# Side-chain replacements in a minibinder against a Gp15 family phage protein

The target is a Gp15 family bacteriophage protein from Collinsella bouchesdurhonensis, and the binder is a 75-residue minibinder.

Target sequence: MIDLRRKNLPCELWCGEREGWLAIQTDYRVWLEFDRSLREDHMASYCVFADAVPAGTDWIPSALEFLQAKNATPHMEEATDDGLQTPTLDPILDGSYIYASFLQAYGIDLLQTDMHWHVFCALLVSLPQETMISRIRSYRSWQKSNRKHEDAMLELRRIWALPAPEDSETLAWQQAAFGAL

Starting binder sequence: MTLKEIKKKIKELKEELLKLRLELARAKAEGASPEEIEKIEEKIAKVKHILIKYSVKAYIYKKLRKRSGDDDDDD

Here is the predicted structure of the unmutated complex.
Amino acid sequence: MIDLRRKNLPCELWCGEREGWLAIQTDYRVWLEFDRSLREDHMASYCVFADAVPAGTDWIPSALEFLQAKNATPHMEEATDDGLQTPTLDPILDGSYIYASFLQAYGIDLLQTDMHWHVFCALLVSLPQETMISRIRSYRSWQKSNRKHEDAMLELRRIWALPAPEDSETLAWQQAAFGAL
Amino acid sequence: MTLKEIKKKIKELKEELLKLRLELARAKAEGASPEEIEKIEEKIAKVKHILIKYSVKAYIYKKLRKRSGDDDDDD
Repeated sequence: MIDLRRKNLPCELWCGEREGWLAIQTDYRVWLEFDRSLREDHMASYCVFADAVPAGTDWIPSALEFLQAKNATPHMEEATDDGLQTPTLDPILDGSYIYASFLQAYGIDLLQTDMHWHVFCALLVSLPQETMISRIRSYRSWQKSNRKHEDAMLELRRIWALPAPEDSETLAWQQAAFGAL
Repeated sequence: MTLKEIKKKIKELKEELLKLRLELARAKAEGASPEEIEKIEEKIAKVKHILIKYSVKAYIYKKLRKRSGDDDDDD
């Protein structure tokens, strides 16, 4: 989460007593790749560190907290008490719509901009409802209420649906990174 | 898969990683070819990847248990 009381965004992770604080790469592309590597059985880079790389695994809780960006709604822990909260956004599958929405809303060309992961996440969740990605998210989250006025929304929800998680473990993964966005 | 099973798998992976790191050190000390060293390093990378995935699973399952009010945090 961005803390307006502090001048600087996080740029280090606590890696345990032996190694202490280690500097990280903060660019959003690095953290998109880290998230993708964790979801897929892919040997792609796990190195989010700028210089020294920790030897053990004590860095993992800190890295996952950084990845979450803590931009969840104020009651995210309460929302997961409902059990089934699927993400309405996938930064990899929705890449073209996210890119275009940042240009439309902010004038930011993401391919030409270095951006701290937490800044990227904050801007992403704050995209105006007129952007295409915000519309897609509304179609995915649409809840059937009643009556035949719903045919268009059912079709839009079906067309734009993200792949369903295969089990609770996969769902937990999705909530760890982007389930709150 | 239970948190206990995940922790057991993590222990096994750490043991395998230690074995491979010792194999690498021995190979370097004995003047193994660059190809032999690269093969051992590739095995280390694969085991490290799997270890990270299981370590993340353990963290997520602990987090989910805390949110449900079931604080079963044994050593």

Everything said here about structure and binding comes from computation, with no experimental measurement behind it.

The site on the target combines helices and loops. The helices supply hydrophobic side chains, including L38, W59, I60, L64 and W173, along with the acidic E65 and E169. The loops include the stretches from E40 to S45 and from P54 to T57.

The starting binder meets this surface mainly through its second helix. Its I52, V56, Y59 and I60 lie against the hydrophobic residues, its H49 hydrogen-bonds to target Y46, and its K57 forms a salt bridge with target E169. Each mutant is built from, and compared with, the baseline, meaning the best design so far. Replacements always refer to the binder.

## H49Y and K53V

The first mutant combines H49Y with K53V and is less likely to bind, by the model. In the baseline, binder H49 rests against target Y46 and hydrogen-bonds to it, while K53 only grazes target L38, E40, D41 and W173. The mutant has no reliable docked position, so there are no new contacts to compare. Either the larger ring at 49 or the lost charge at 53 could be responsible.

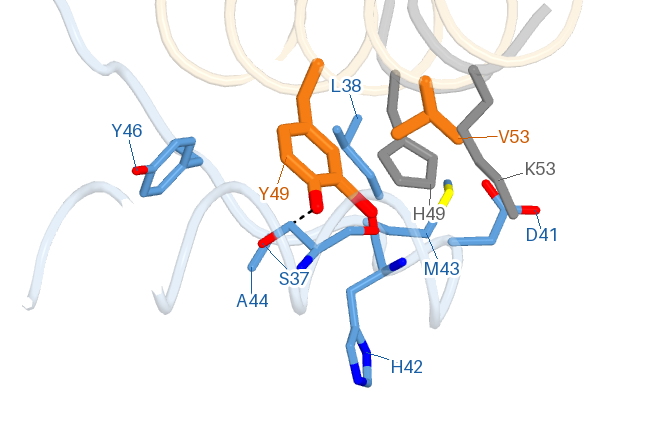
H49Y and K53V near target L38, D41, M43 and Y46, with old side chains in gray, new ones in orange and target residues in blue. Here and below, any dashes link polar atoms that lie close in one sampled model; the text goes by what most predictions agree on, which may be fewer bonds.

## K53Y

On its own, K53Y is predicted to be harmful. The model again cannot place the binder with confidence. Lysine makes little direct contact here, but its flexible, positive side chain probably suits the neighborhood of target E40 and D41 better than a rigid, neutral ring does. A lightly engaged residue is not necessarily free to change.

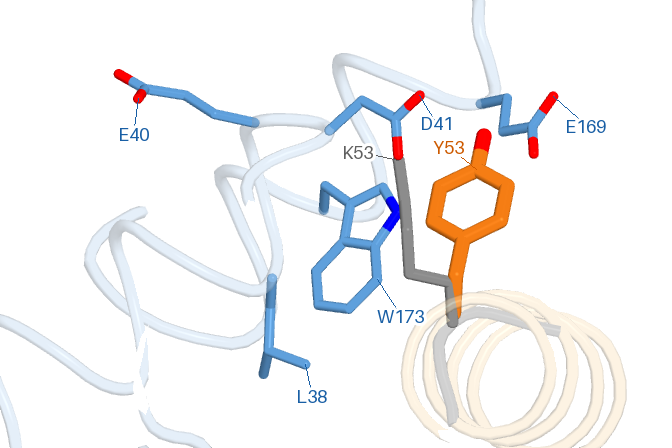
K53Y laid onto the earlier design's pose, near target L38, E40, D41 and W173.

## K14Q

K14Q is predicted to be harmless, with no real gain either. Position 14 lies on the binder's first helix, and both lysine and glutamine just brush target T57. The charge seems to matter little at this edge of the interface. The baseline keeps K14.

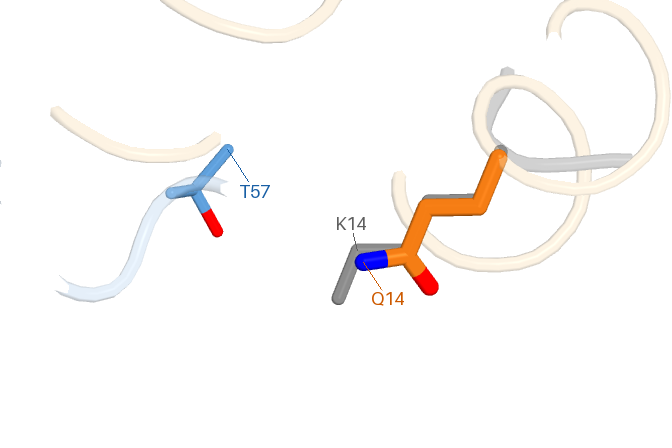
K14Q beside target T57.

## I52Q and K53E

With I52Q and K53E together, predicted affinity decreases. Binder I52 normally nestles against target Y46, W59 and I60, but this mutant yields no dependable pose. Glutamine brings a polar amide to a largely hydrophobic patch, and glutamate brings negative charge near target E40 and D41. Both are plausible liabilities, and this comparison cannot separate them.

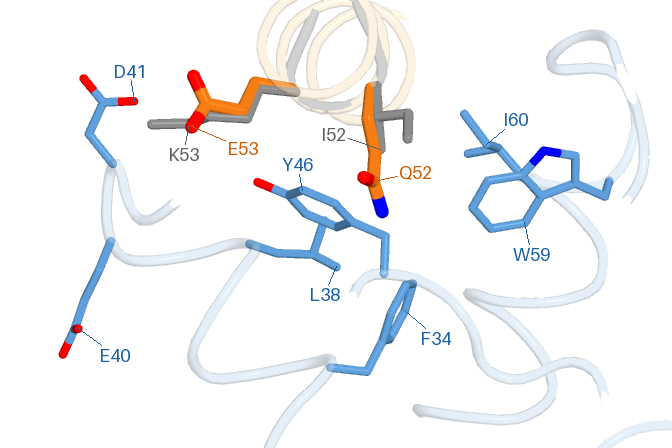
I52Q and K53E laid onto the earlier design's pose, near target E40, D41, Y46, W59 and I60.

## K14P and K53E

Pairing K14P with K53E has a negative predicted effect. The light contacts of both lysines give way to an uncertain binding position. Repulsion from the target's acidic loop is again possible, but proline lacks a backbone NH and may also disrupt the binder's first helix. Tolerance of glutamine at 14 does not imply tolerance of proline.

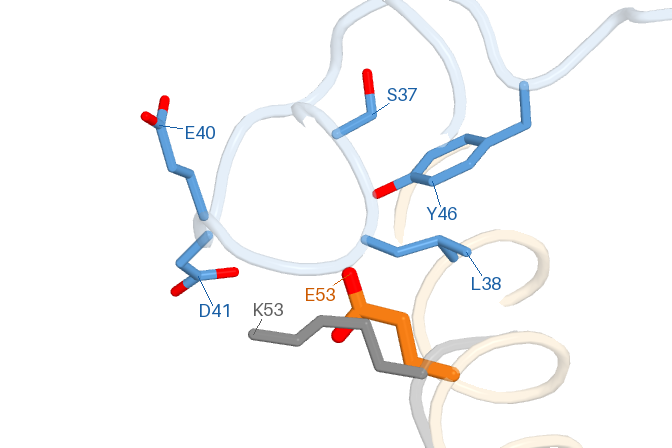
K53E laid onto the earlier design's pose, near target L38, E40 and D41.

## S55A and V56L

The mutant carrying S55A and V56L is less likely to bind, by the model. In the baseline, binder S55 skims target T57 and I60, and V56 sits against target L38, L64 and W173. No convincing complex emerges after the change. Leucine may be too large for that space, although the loss of the serine hydroxyl could also contribute.

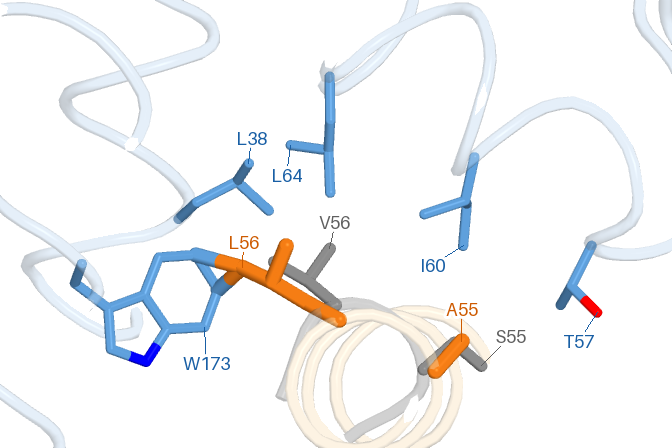
V56L and S55A among target L38, T57, I60, L64 and W173.

## K57E

Predicted affinity decreases with K57E. The lysine lies along target E169 and forms a salt bridge with it, whereas the glutamate mutant has no well-defined pose. The likely cause is that an attractive pair of charges becomes a repulsive one. So far, the starting design remains the baseline.

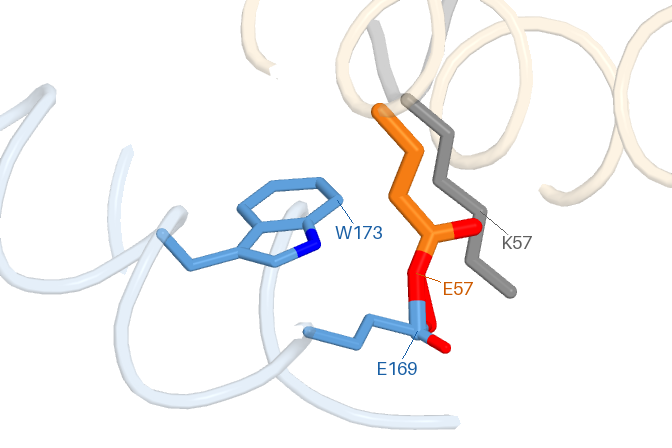
K57E near target E169 and W173.

## K48Y

K48Y is predicted to be very helpful. Binder K48 has no lasting contact with the target. Tyrosine lies against target A55 and G56 and hydrogen-bonds to the backbone of P54 and G56, as well as to W59. On the binder's first helix, R21 also comes to rest against target A55.

Tyrosine seems well suited to this loop: its flat ring can cover small residues, while its hydroxyl can both donate and accept hydrogen bonds. This mutant becomes the baseline.

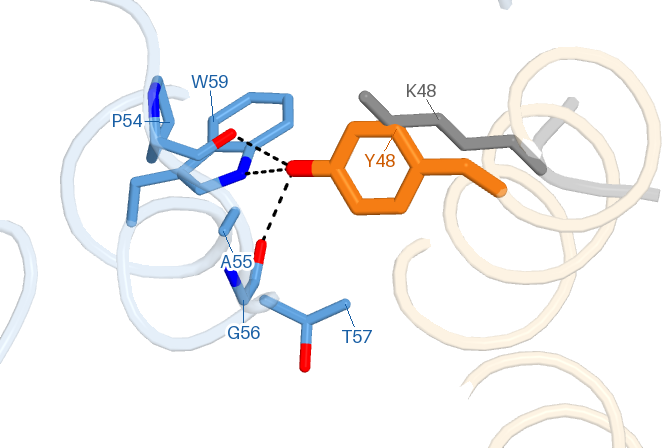
K48Y beside target P54, A55, G56, T57 and W59.

## K14H and K53H

For K14H combined with K53H, the predicted effect is negative. Position 14 still only brushes target T57. In the current baseline, K53 forms a salt bridge with target D41, and histidine trades this for packing against D41, M43 and W173. Binder Y61 gains contact with target E169, but binder K46 loses target M43, and H49 and I52 lose target Y46.

The contact changes point toward position 53, where a shorter, mostly neutral side chain may be a poor substitute for lysine. K53H is not tested alone, however.

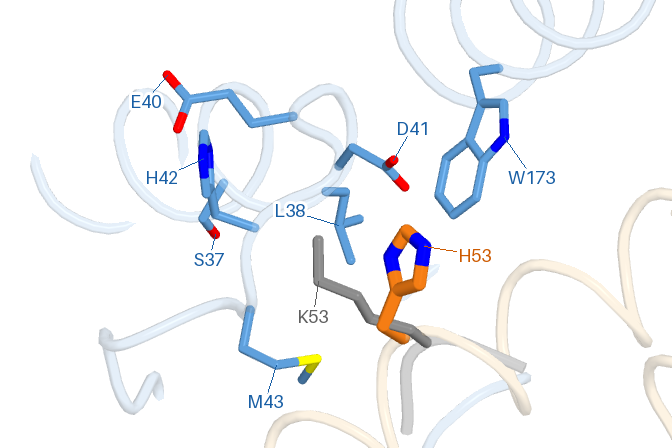
K53H near target E40, D41, M43 and W173.

## R21Y and L51K

Together, R21Y and L51K make the binder far less likely to bind, by the model. In the baseline, R21 touches target A55 and hydrogen-bonds to its backbone, while L51 rests on target T57. The mutant cannot be docked with confidence. Both replacements alter residues facing the loop that binder Y48 engages, so they may undermine that whole patch, but their separate shares are unknown.

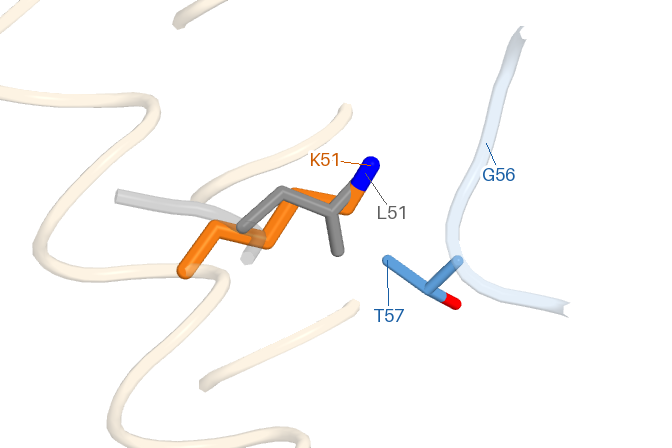
L51K beside target G56 and T57.

## H49D and V56A

Predicted affinity increases when H49D is combined with V56A. Binder H49 lies against target M43 and Y46 in the baseline. Aspartate instead touches target A44 and hydrogen-bonds to both the side chain and backbone of S45. At 56, valine's contact with target L64 gives way to alanine's with L38 and W173.

The neighbors adjust too. Binder I52 moves from target Y46 to S45, and binder K46 loses target M43. K53 exchanges its salt bridge for hydrogen bonds to the backbone of target E40 and D41. Smaller side chains may let the helix settle closer to this loop, though neither replacement can take the credit alone. Both are carried into the new baseline.

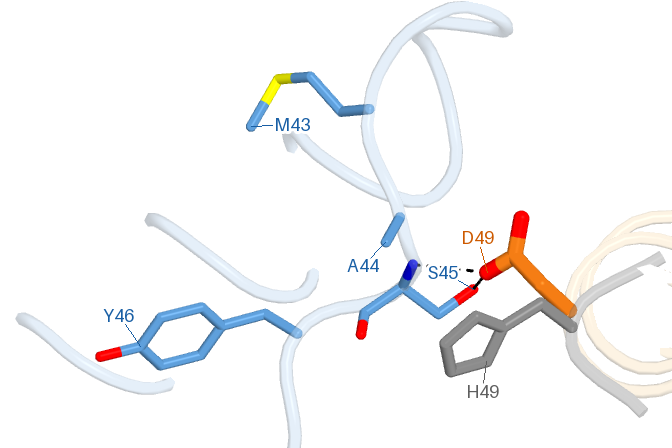
H49D beside target M43, A44, S45 and Y46.

## Y48D

Y48D is predicted to be very harmful. Aspartate makes no steady contact, so all of the tyrosine's interactions with target P54, A55, G56 and W59 disappear. Binder R21 also lets go of target A55, and D49 of target A44. New contacts from binder K53 to the backbone of target H42, and from S55 to target T57, do not compensate. Since neither lysine nor aspartate engages the loop, tyrosine's ring and well-placed hydroxyl appear to be what counts.

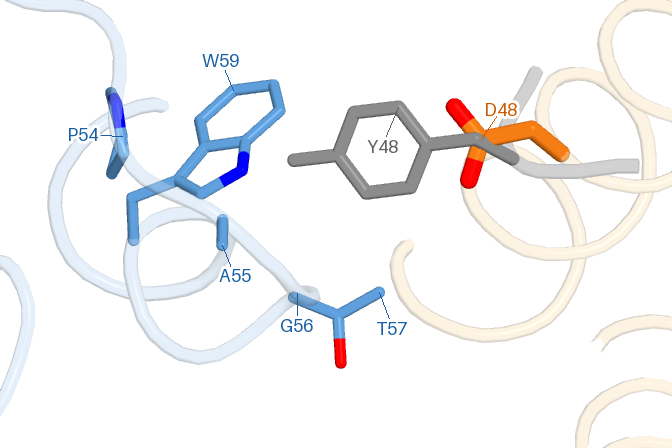
Y48D beside target P54, A55, G56, T57 and W59.

## D49I

The predicted effect of D49I is negative. Isoleucine leans on target M43 but gives up the contact with A44 and cannot reproduce the hydrogen bonds to S45. Binder I52 also loses target S45, and K53 loses a hydrogen bond to the backbone of target M43. This single replacement suggests that a short hydrogen-bond acceptor serves the loop better than hydrophobic bulk.

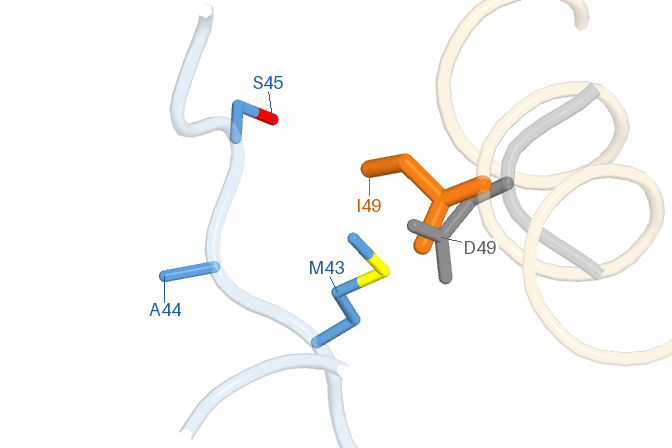
D49I beside target M43, A44 and S45.

## Y61K and L64Q

Y61K with L64Q leaves predicted affinity about the same. Binder Y61 touches target E169, but the lysine finds no stable partner, despite its complementary charge. At binder position 64, glutamine rests on target A172 just as leucine does. These positions appear tolerant, and neither replacement is kept.

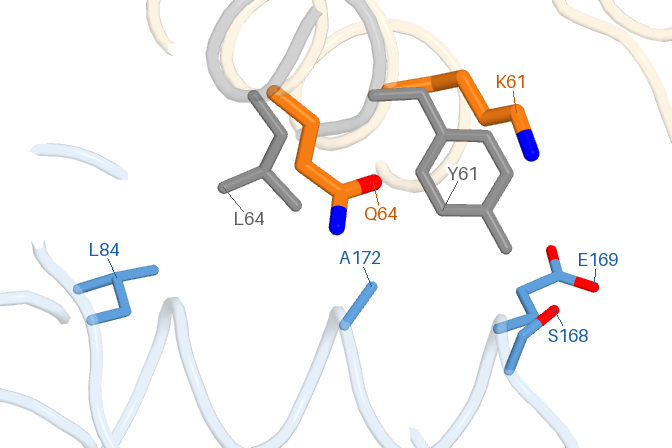
L64Q and Y61K near target L84, S168, E169 and A172.

## A56T

With A56T, the design is less likely to bind, by the model. Alanine contacts target L38 and W173, while threonine keeps W173 but swaps L38 for L64. Binder S55 gains target T57. However, D49 loses its contacts with target A44 and the S45 backbone, and K53 loses its hydrogen bond to the target D41 backbone.

Threonine is branched like the original valine, which also touches target L64. Its extra bulk may shift the helix away from the loop, and its hydroxyl may be poorly suited to these hydrophobic surroundings.

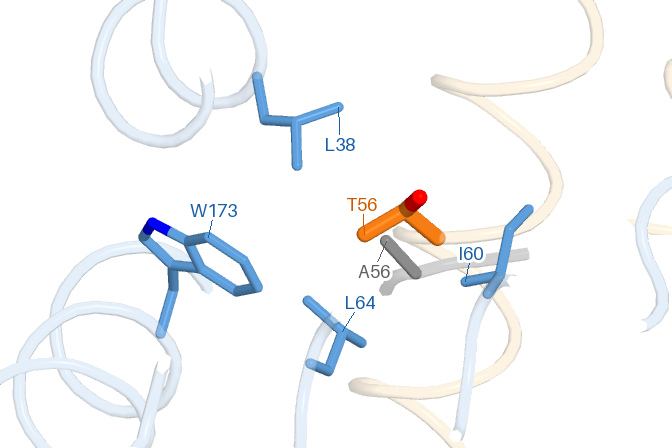
A56T among target L38, I60, L64 and W173.

## S55Y and Y59E

Predicted affinity decreases sharply with S55Y and Y59E. Tyrosine at 55 keeps serine's contact with target I60 and adds P61. Binder Y59 covers target P61, L64 and E65 and hydrogen-bonds to E65, whereas glutamate only grazes target L64 and Q68.

Elsewhere, binder Y48, D49 and A56 gain packing on target W59, M43 and L64, respectively. Yet Y48 loses its hold on target P54 and A55, and D49 its bond to the S45 backbone. Exchanging a ring for a negative charge beside target E65 is a plausible cause, but the bulk at 55 may also displace the helix.

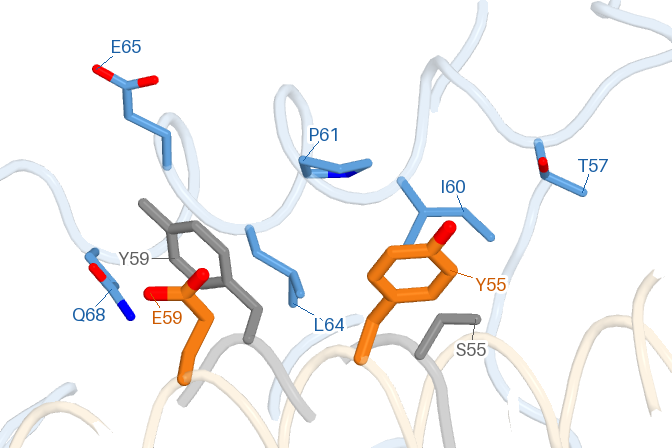
S55Y and Y59E near target I60, P61, L64, E65 and Q68.

## The final design

The best design carries K48Y, H49D and V56A. It is far more likely to bind than the starting design, by the model, and its interface is predicted with confidence.

Final binder sequence: MTLKEIKKKIKELKEELLKLRLELARAKAEGASPEEIEKIEEKIAKVYDILIKYSAKAYIYKKLRKRSGDDDDDD

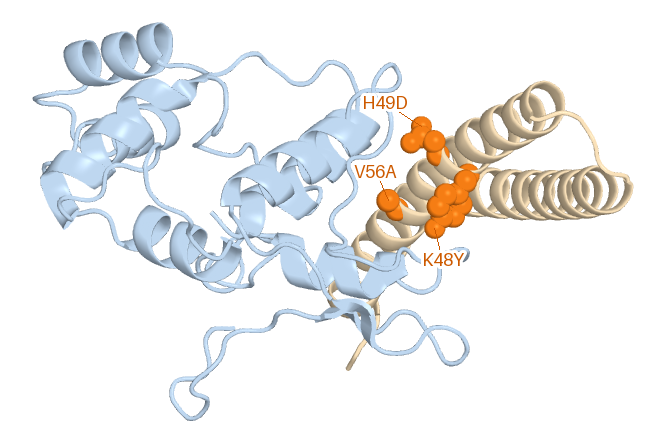
The whole final complex, with the target in pale blue, the binder in pale orange and the side chains that differ from the start as orange spheres.

## What this target wants from a binder

The predictions favor a helix that covers the target's hydrophobic surface while hydrogen-bonding to the neighboring loops. Tyrosine at binder position 48 is the clearest preference, engaging target P54 to G56 and W59, with binder R21 and L51 alongside. At 49, a short acceptor such as aspartate suits target S45.

In the center, the predictions favor small, nonpolar alanine at 56, against target L38 and W173. Around it, binder I52 and I60 provide hydrophobic packing, and Y59 lies on target P61, L64 and E65. Those roles rest on less direct evidence, because I52 and Y59 change only in paired replacements and binder I60 is never varied.

Lysine is favored at 53, facing the target's E40 to M43 loop, and at 57, opposite target E169. The predictions argue against acidic residues at 48 and 57, and probably at 53 and 59, as well as against isoleucine at 49 and added bulk at 56. Binder positions 14, 61 and 64 accept some polar replacements with little predicted effect.